The starting design is an antibody Fv against bacterial holo-[acyl-carrier-protein] synthase. Its heavy-chain CDR-H1 and CDR-H2 sit against helices rich in arginine and aromatic residues, while CDR-H3 and the light chain meet a glycine-rich loop. All structures and binding effects here are computed, not measured.

Target: MIVGLGLDVVEVARVAQALARHGERFLFRCFLPGELARPHDPEHVAGLFAAKEAAFKALGTGWGEGVGWHDVVVERDAAGKPNLTFHGPAQERMQTLGAQRVLVSITHTDHWAAAVVILSL

Starting design: VH: QVQLVQSGAEVKKPGASVKVSCKASGYNFDDSAMNWVRQATGQGLEWMGGMDLFDFGIGYAQKFQGRVTMTTNTAISTAYMELSSLRSEDTAVYYCVRRRDTREGGSYPSIYEPWGQGTLVTVSS VL: QSVLTQPPSASGTPGQRVTISCSGSSSNIGSHYVSWYQQLPGTAPKLLIYSNNKRPSGVPDRFSGSKSGTSASLAIGGLQSEDEADYYCAAGDSSLDSWLVFGGGTRLTVL

Here is the predicted structure of the unmutated complex.
């Protein structure tokens, strides 16, 4: 049973602008160091950014509503596929929803990145 | 010490546009979000939209989508709100307000302060 | 209309405790932090309460906030004449995709 669903679409140019303006300050506000591959490709970063935004929506929050960027963490399984884990306030909201699993799918082009997050029993 | 100073009152005709400015001081302009809230005379507060200056995310209230544009000039720490196709119902005081996020106990609560002094926009024929 | 529901008015005498309610839904108060604002006549709103129940520096401790389910409450103890103002609750709203939605405001009169 699905208990949460989030979708987000992000312009790659927006993320590129944030990278150009703030450099690593932007990256480390949004991500822990281990979440990012090098080099910091804007399309890849936009995909992970969209995934975190979709996760906030799936938890039923907007950005900055007690669940922070580092409370939703990108990890990779043995096959290299990205997965999300929730910590702190994000984990608490997941438990309140009764969710046991987090599913994520990410895609991008030169111009857009999108992610969907599903929370299920 | 943190301060938001808005541009002066404006009188506009229906169909015109208005652009209100909000100059920030006392903090790093790029590390916060700027929001715009209006209040018609004798009425309540109404959020119009916000712009995060760190990741350039923009949110517009659905009522204003298509009529409001928020921009910035970071070199002078100034945010702008432009409202087009003005009608008499748009007569209001327009406030800018900073949203900042402060990590407290492992969370990031959104904190809306300070507010600008307000800008009266009067739309009359 | 306002997304969050507040009583349009409230009153009390000096020294009394007054509460102002704010009612919402699961998409706003139920899943988002609540903040409260005081607006004195002719002035900009001022933050009184953030994160449901926290006071910024400079706000007297006779102001307190609470949240339960989809409702929030502002309590003002030891009511003083300078507390006569309009009070607004606010929260984010996930269904409206809004960073901030407000209550309709409560006009507090100190008798």
């Amino acid at each position: 049973m699905i208990v949460g669903l989030g979708l987000d679409v992000v312009e790659v140019a927006r993320v590129a602008q944030a990278l150009a303006r703030h450099g690593e300050r932007f990256l480390f506000r949004c991500f822990l160091p281990g979440e990012l591959a090098r080099p910091h490709d804007p399309e890849h970063v936009a995909g992970l950014f969209a995934a975190k935004e979709a996760a906030f929506k799936a938890l039923g929050t907007g950005w900055g509503e007690g669940v922070g960027w580092h409370d939703v963490v990108v990890e990779r399984d043995a096959a290299g596929k990205p997965n999300l884990t929730f910590h702190g306030p994000a984990q608490e909201r997941m438990q309140t929803l009764g969710a046991q699993r987090v599913l994520v799918s990410i895609t991008h082009t030169d111009h857009w990145a999108a992610a969907v997050v599903i929370l299920s029993l | 010490q943190v301060q938001l100073v808005q541009s002066g009152a404006e009188v506009k005709k229906p169909g015109a546009s208005v652009k209100v400015s909000c100059k920030a001081s006392g903090y790093n302009f790029d590390d916060s979000a700027m929001n715009w809230v209006r209040q018609a005379t004798g009425q309540g507060l109404e959020w119009m939209g916000g712009m995060d200056l760190f990741d350039f995310g923009i949110g517009y209230a659905q009522k204003f989508q298509g009529r409001v544009t928020m921009t910035t000039n970071t070199a002078i720490s100034t945010a702008y709100m432009e409202l087009s196709s003005l009608r008499s119902e748009d007569t209001a005081v327009y406030y800018c307000v900073r949203r900042r996020d402060t990590r407290e106990g492992g969370s990031y609560p959104s904190i809306y302060e300070p507010w600008g002094q307000g800008t009266l926009v009067t739309v009359s024929s | 209309q306002s997304v969050l529901t507040q009583p349009p008015s409230a009153s009390g005498t000096p020294g009394q405790r007054v509460t102002i309610s704010c009612s919402g839904s699961s998409s706003n108060i139920g899943s988002h932090y609540v903040s409260w604002y005081q607006q004195l006549p002719g002035t900009a709103p001022k933050l009184l309460i953030y994160s449901n129940n926290k006071r910024p520096s400079g706000v007297p401790d006779r102001f307190s906030g609470s949240k339960s389910g989809t409702s929030a409450s502002l309590a003002i103890g030891g009511l003083q004449s300078e507390d006569e103002a309009d009070y607004y609750c606010a929260a984010g709203d996930s269904s409206l995709d809004s960073w901030l939605v407000f209550g309709g405001g409560t006009r507090l009169t100190v008798l």

Numbering is sequential along each chain. Heavy-chain D30 and D31 form salt bridges with target R21 and R25, and heavy-chain F54 nestles among target H22, R25, F26 and R29. Each mutant is made from, and compared with, the baseline: the best design so far.

Q: Which direction does binding move with heavy-chain P to S at position 109?

A: Upward, by prediction, and this mutant becomes the baseline. Both residues only graze target G64, so the contacts do not explain the gain.

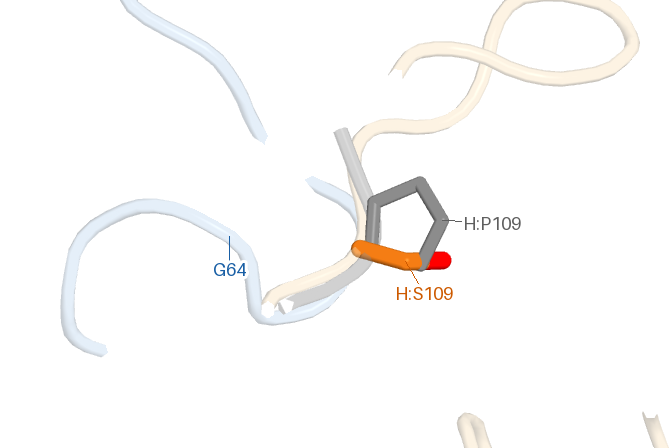
Heavy-chain P to S at position 109 near target G64, with the old side chain gray, the new one orange and the target blue. Here and below, any dashes link polar atoms that lie close in one sampled model; some don't hold up in repeat predictions, and the text doesn't count them.

Q: Does heavy-chain F to V at position 56 favour binding or disfavour it?

A: Neither, the prediction suggests, so the baseline stays. The pose shifts, and this CDR-H2 residue trades target Q17 and A18 for V15, F26 and F49. Heavy-chain D55 loses its salt bridge to target R14, so gains and losses may cancel.

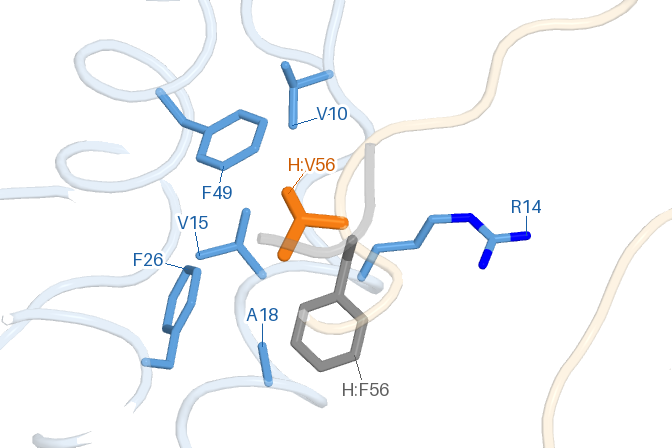
Heavy-chain F to V at position 56, with the old binder overlaid on the new pose, near target V15, F26 and F49.

Q: With heavy-chain D to S at position 55 and S to A at position 110, does the binder become less sticky?

A: Yes, it is predicted to be less sticky. Position 55 loses its salt bridge to target R14, and position 110 its hydrogen bond to the target W63 backbone. Either loss could be responsible.

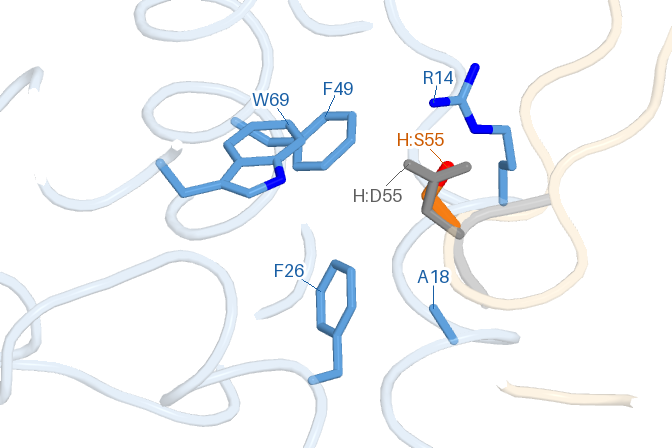
Heavy-chain D to S at position 55, near target R14 and F49.

Q: Would you keep or drop heavy-chain D to E at position 55 with Y to S at position 108?

A: Drop it; predicted binding suffers badly, and no reliable pose emerges. In the baseline, D55 pairs with target R14 and Y108 lies along the target loop around G66. The swaps may disturb either patch.

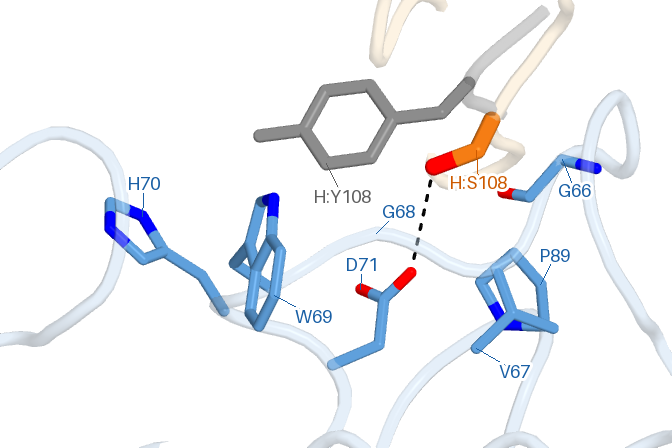
Heavy-chain Y to S at position 108, with target G66, V67 and G68.

Q: Which way does binding move with heavy-chain F to Y at position 56 and G to R at position 57?

A: Upward, as modelled, and both swaps join the baseline. Y56 retains target Q17 and A18 and also reaches R14 and R21, while R57 only brushes target R14 and E53. Broader packing may help, though neither swap is tested alone.

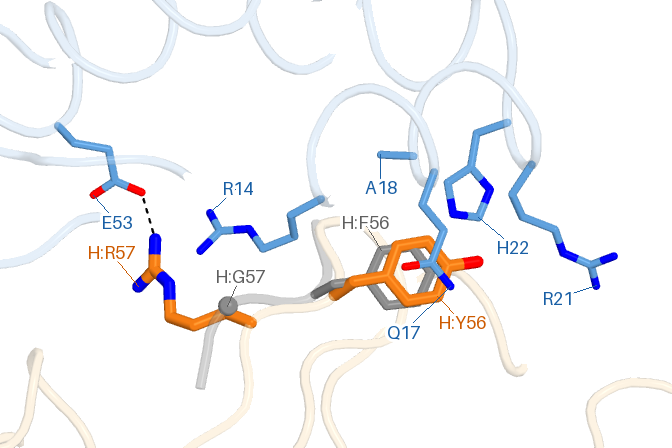
Heavy-chain F to Y at position 56 and G to R at position 57, near target R14, Q17, A18 and R21.

Q: Do heavy-chain D to T at position 55 and light-chain G to T at position 30 favour binding or disfavour it?

A: They are predicted to disfavour it. T55 packs against target F26 and F49 but lacks D55's backbone hydrogen bond to target R14. Light-chain position 30 makes no lasting contact either way, and the cause remains uncertain.

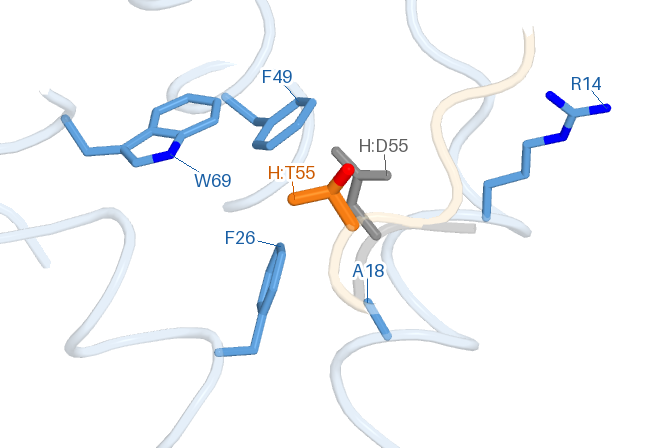
Heavy-chain D to T at position 55, near target R14, F26 and F49.

Q: Does light-chain Y to P at position 33 make the binder less sticky?

A: Yes, far less sticky in the prediction. This CDR-L1 residue still touches target E65 but loses its backbone hydrogen bond there, plausibly because proline has no amide hydrogen and constrains the loop.

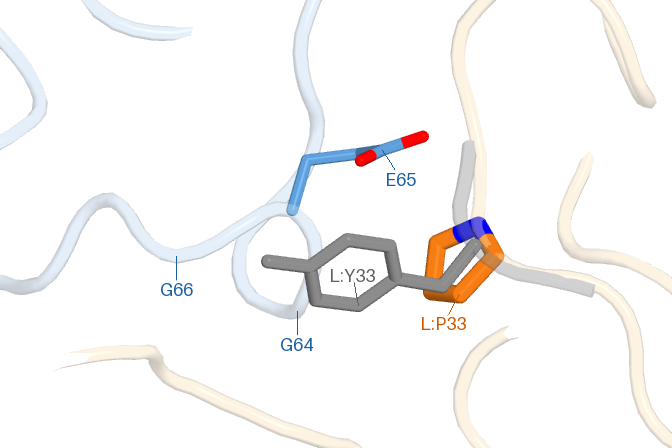
Light-chain Y to P at position 33, beside target G64, E65 and G66.

Q: Would you keep or drop heavy-chain Y to T at position 56?

A: Drop it; computed binding falls sharply. Threonine gains a backbone hydrogen bond to target R14 but no longer reaches Q17 or R21, and heavy-chain F54 and D55 lose their backbone hydrogen bonds to the target. The ring may help seat the whole loop.

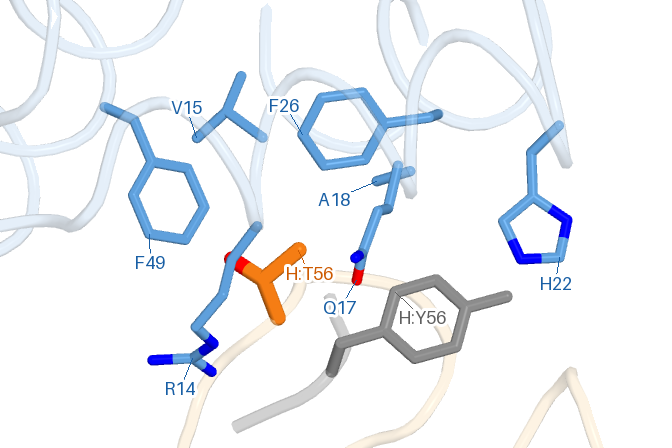
Heavy-chain Y to T at position 56, near target R14, Q17 and A18.

Q: Where does binding go with heavy-chain F to W at position 54 and Y to E at position 56, plus light-chain S to Q at position 31 and Y to W at position 33?

A: Steeply downward, by prediction, with no dependable pose. Aromatic residues resting on both the target's helices and its loop change together, so no single swap can be blamed.

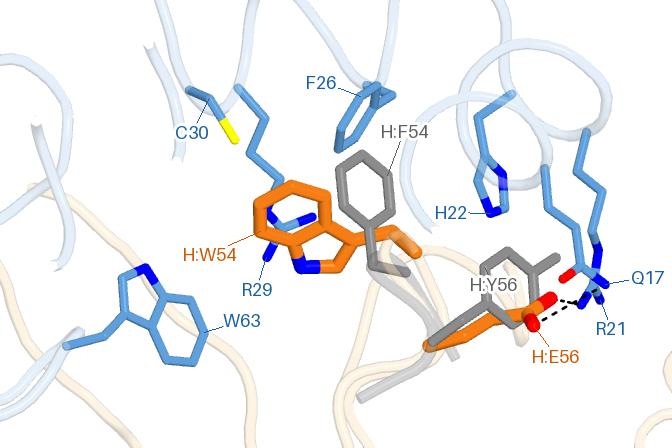
Heavy-chain F to W at position 54 and Y to E at position 56, with target R21, H22 and F26.

Q: Does heavy-chain G to Y at position 106 favour binding or disfavour it?

A: Disfavours it, as computed. Glycine merely skims target P89, whereas tyrosine packs there and hydrogen-bonds to target G88 and E92. Heavy-chain S107 loses its bond to target G66, so the added contacts may come at a cost to CDR-H3's shape.

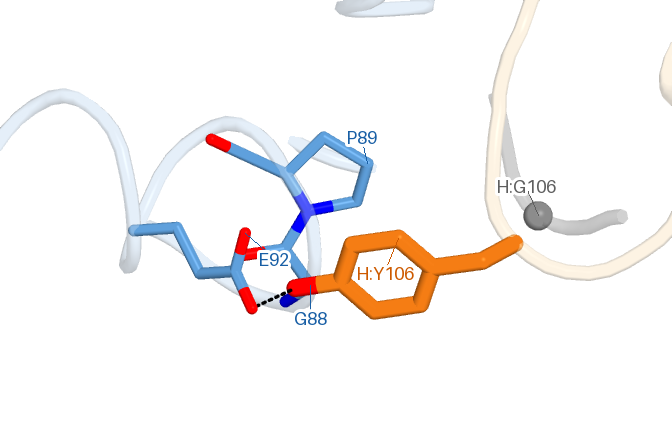
Heavy-chain G to Y at position 106, near target G88, P89 and E92.

Q: Is the binder less sticky with heavy-chain D to F at position 31, D to E at position 55, R to Y at position 57 and S to D at position 109?

A: Yes, it is expected to be much less sticky, and its placement is uncertain. Removing D31's salt bridge to target R25 is one possible cause among several.

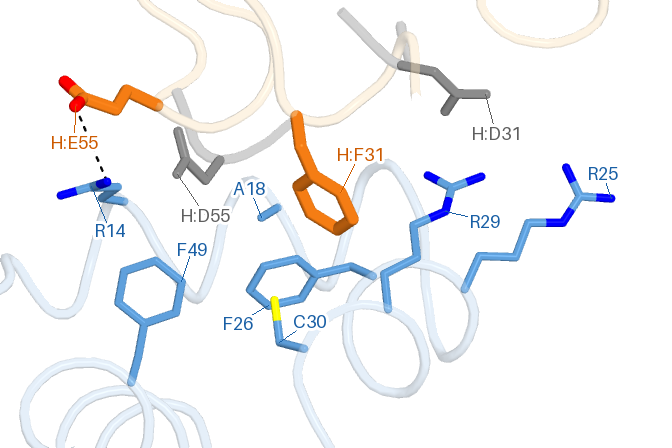
Heavy-chain D to E at position 55 and D to F at position 31, with target R14, R25 and R29.

Q: Would you keep or drop heavy-chain Y to G at position 56, R to G at position 57 and S to Y at position 109, plus light-chain H to Q at position 32?

A: Drop it; modelled binding suffers. Glycine gives up Y56's packing on the target helix, a likely contributor. Positions 57 and 109 remain marginal, and light-chain position 32 moves from target E65 to T61.

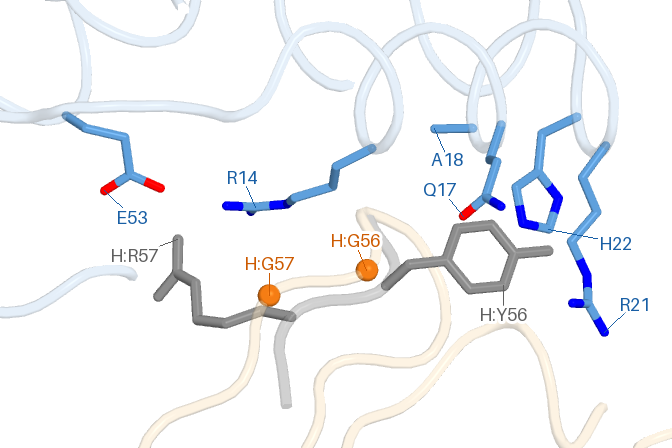
Heavy-chain Y to G at position 56 and R to G at position 57, near target R14, Q17 and R21.

Q: Which direction does binding move with heavy-chain Y to K at position 56?

A: Far downward in the prediction, without a trustworthy pose. Lysine removes the ring and would put a positive charge near target R14 and R21, which probably repel it.

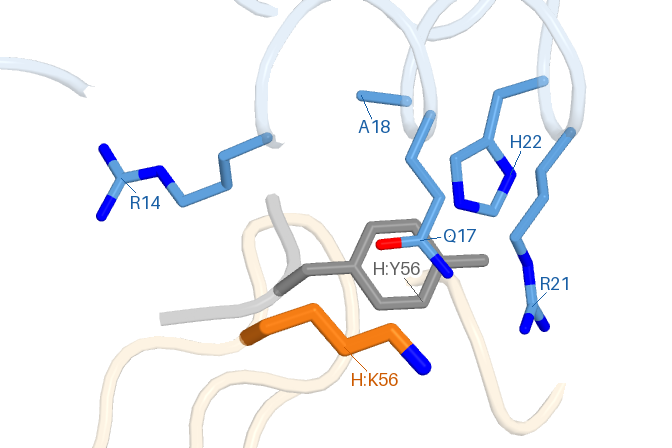
Heavy-chain Y to K at position 56, with target R14, A18 and R21.

Q: Do heavy-chain D to T at position 55, R to K at position 100, Y to D at position 108 and S to P at position 109 favour binding or disfavour it?

A: They favour predicted binding, and all four enter the baseline. The pose shifts, and heavy-chain R57 gains a salt bridge to target D8 and a hydrogen bond to the V9 backbone. T55 stays against target F49 without aspartate's charge near target E53, and P109 presses on target W63 and G64. D108 gives up tyrosine's loop contacts, while position 100 still has no steady partner. T55 and P109 each appear earlier in less favoured designs, so their value seems to depend on context.

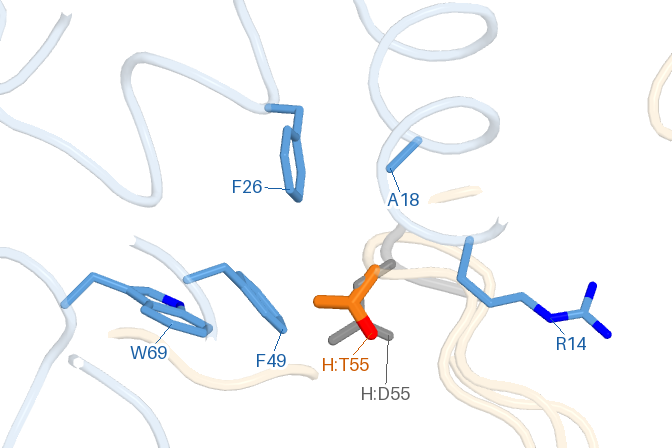
Heavy-chain D to T at position 55, near target R14, F26 and F49.

Q: Does stickiness decline with heavy-chain F to Y at position 54, R to K at position 103 and E to P at position 104, plus light-chain S to N at position 31?

A: Yes, predicted stickiness drops greatly. Y54 keeps phenylalanine's packing partners, and P104 and N31 add contacts, but K103 loses arginine's hold on target F56, W63 and W69. That loss may dominate, though it is not isolated.

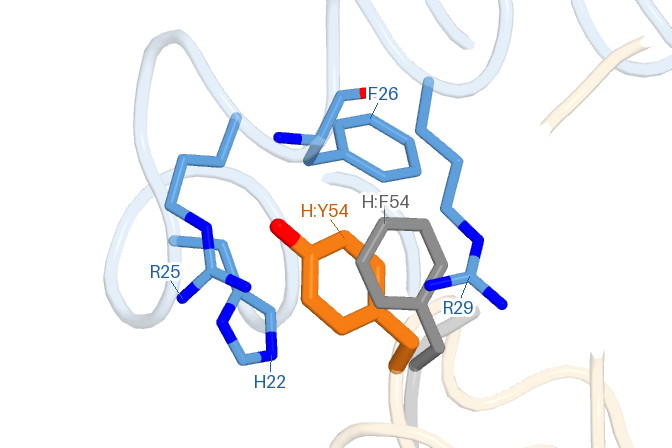
Heavy-chain F to Y at position 54, among target H22, R25, F26 and R29.

Q: Would you keep or drop heavy-chain L to I at position 53 with Y to V at position 56?

A: Drop it; computed binding suffers heavily. V56 scarcely reaches the helix, heavy-chain positions 53 and 54 lose backbone hydrogen bonds to target H22, and salt bridges to target R21 and D8 vanish. Valine's earlier tolerance may depend on repacking that is absent here.

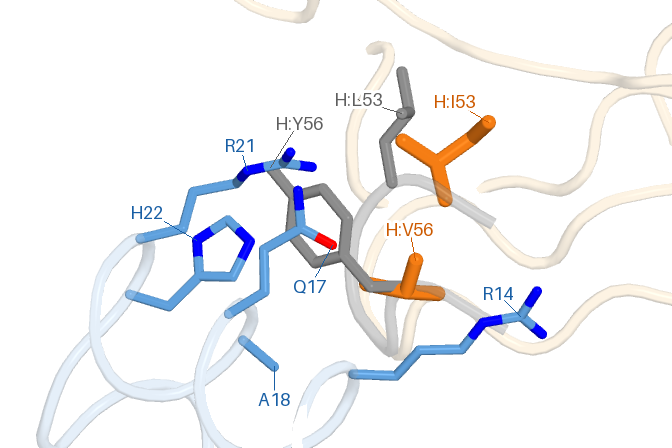
Heavy-chain Y to V at position 56 and L to I at position 53, near target Q17, A18 and H22.

The best design overall carries heavy-chain T55, Y56, R57, K100 and D108, with P109 restored. It has a confidently modelled interface and is predicted to bind far better than the start.

Final design: VH: QVQLVQSGAEVKKPGASVKVSCKASGYNFDDSAMNWVRQATGQGLEWMGGMDLFTYRIGYAQKFQGRVTMTTNTAISTAYMELSSLRSEDTAVYYCVRRKDTREGGSDPSIYEPWGQGTLVTVSS VL: QSVLTQPPSASGTPGQRVTISCSGSSSNIGSHYVSWYQQLPGTAPKLLIYSNNKRPSGVPDRFSGSKSGTSASLAIGGLQSEDEADYYCAAGDSSLDSWLVFGGGTRLTVL

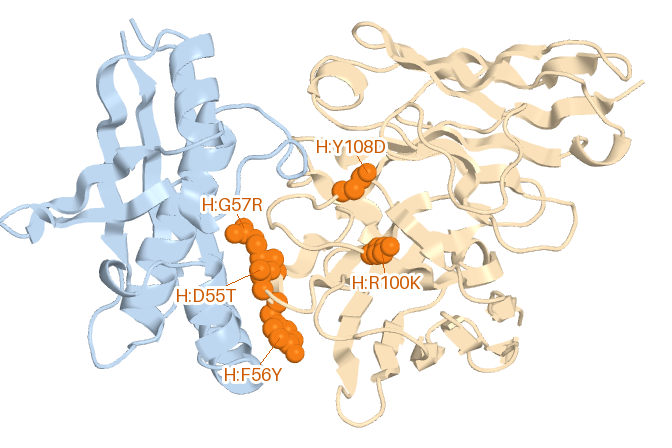
The final complex, with the target pale blue, the binder pale orange and side chains that differ from the start as orange spheres.

Against the target's helices, the predictions favour aromatic heavy-chain F54 and Y56, with acidic D30 and D31 facing target R21, R25 and R29. In the final pose, they favour small, neutral heavy-chain T55 against target F49 and positive R57 toward target D8, while heavy-chain R99, R103 and P109 pack around target W63. Support is most direct for Y56; the rest draws on contacts and combined swaps.

The predictions argue against threonine or lysine at heavy-chain position 56, tyrosine at heavy-chain position 106 and proline at light-chain position 33. They also suggest protecting the backbone hydrogen bonds to target H22, and judging any new contact by what it displaces.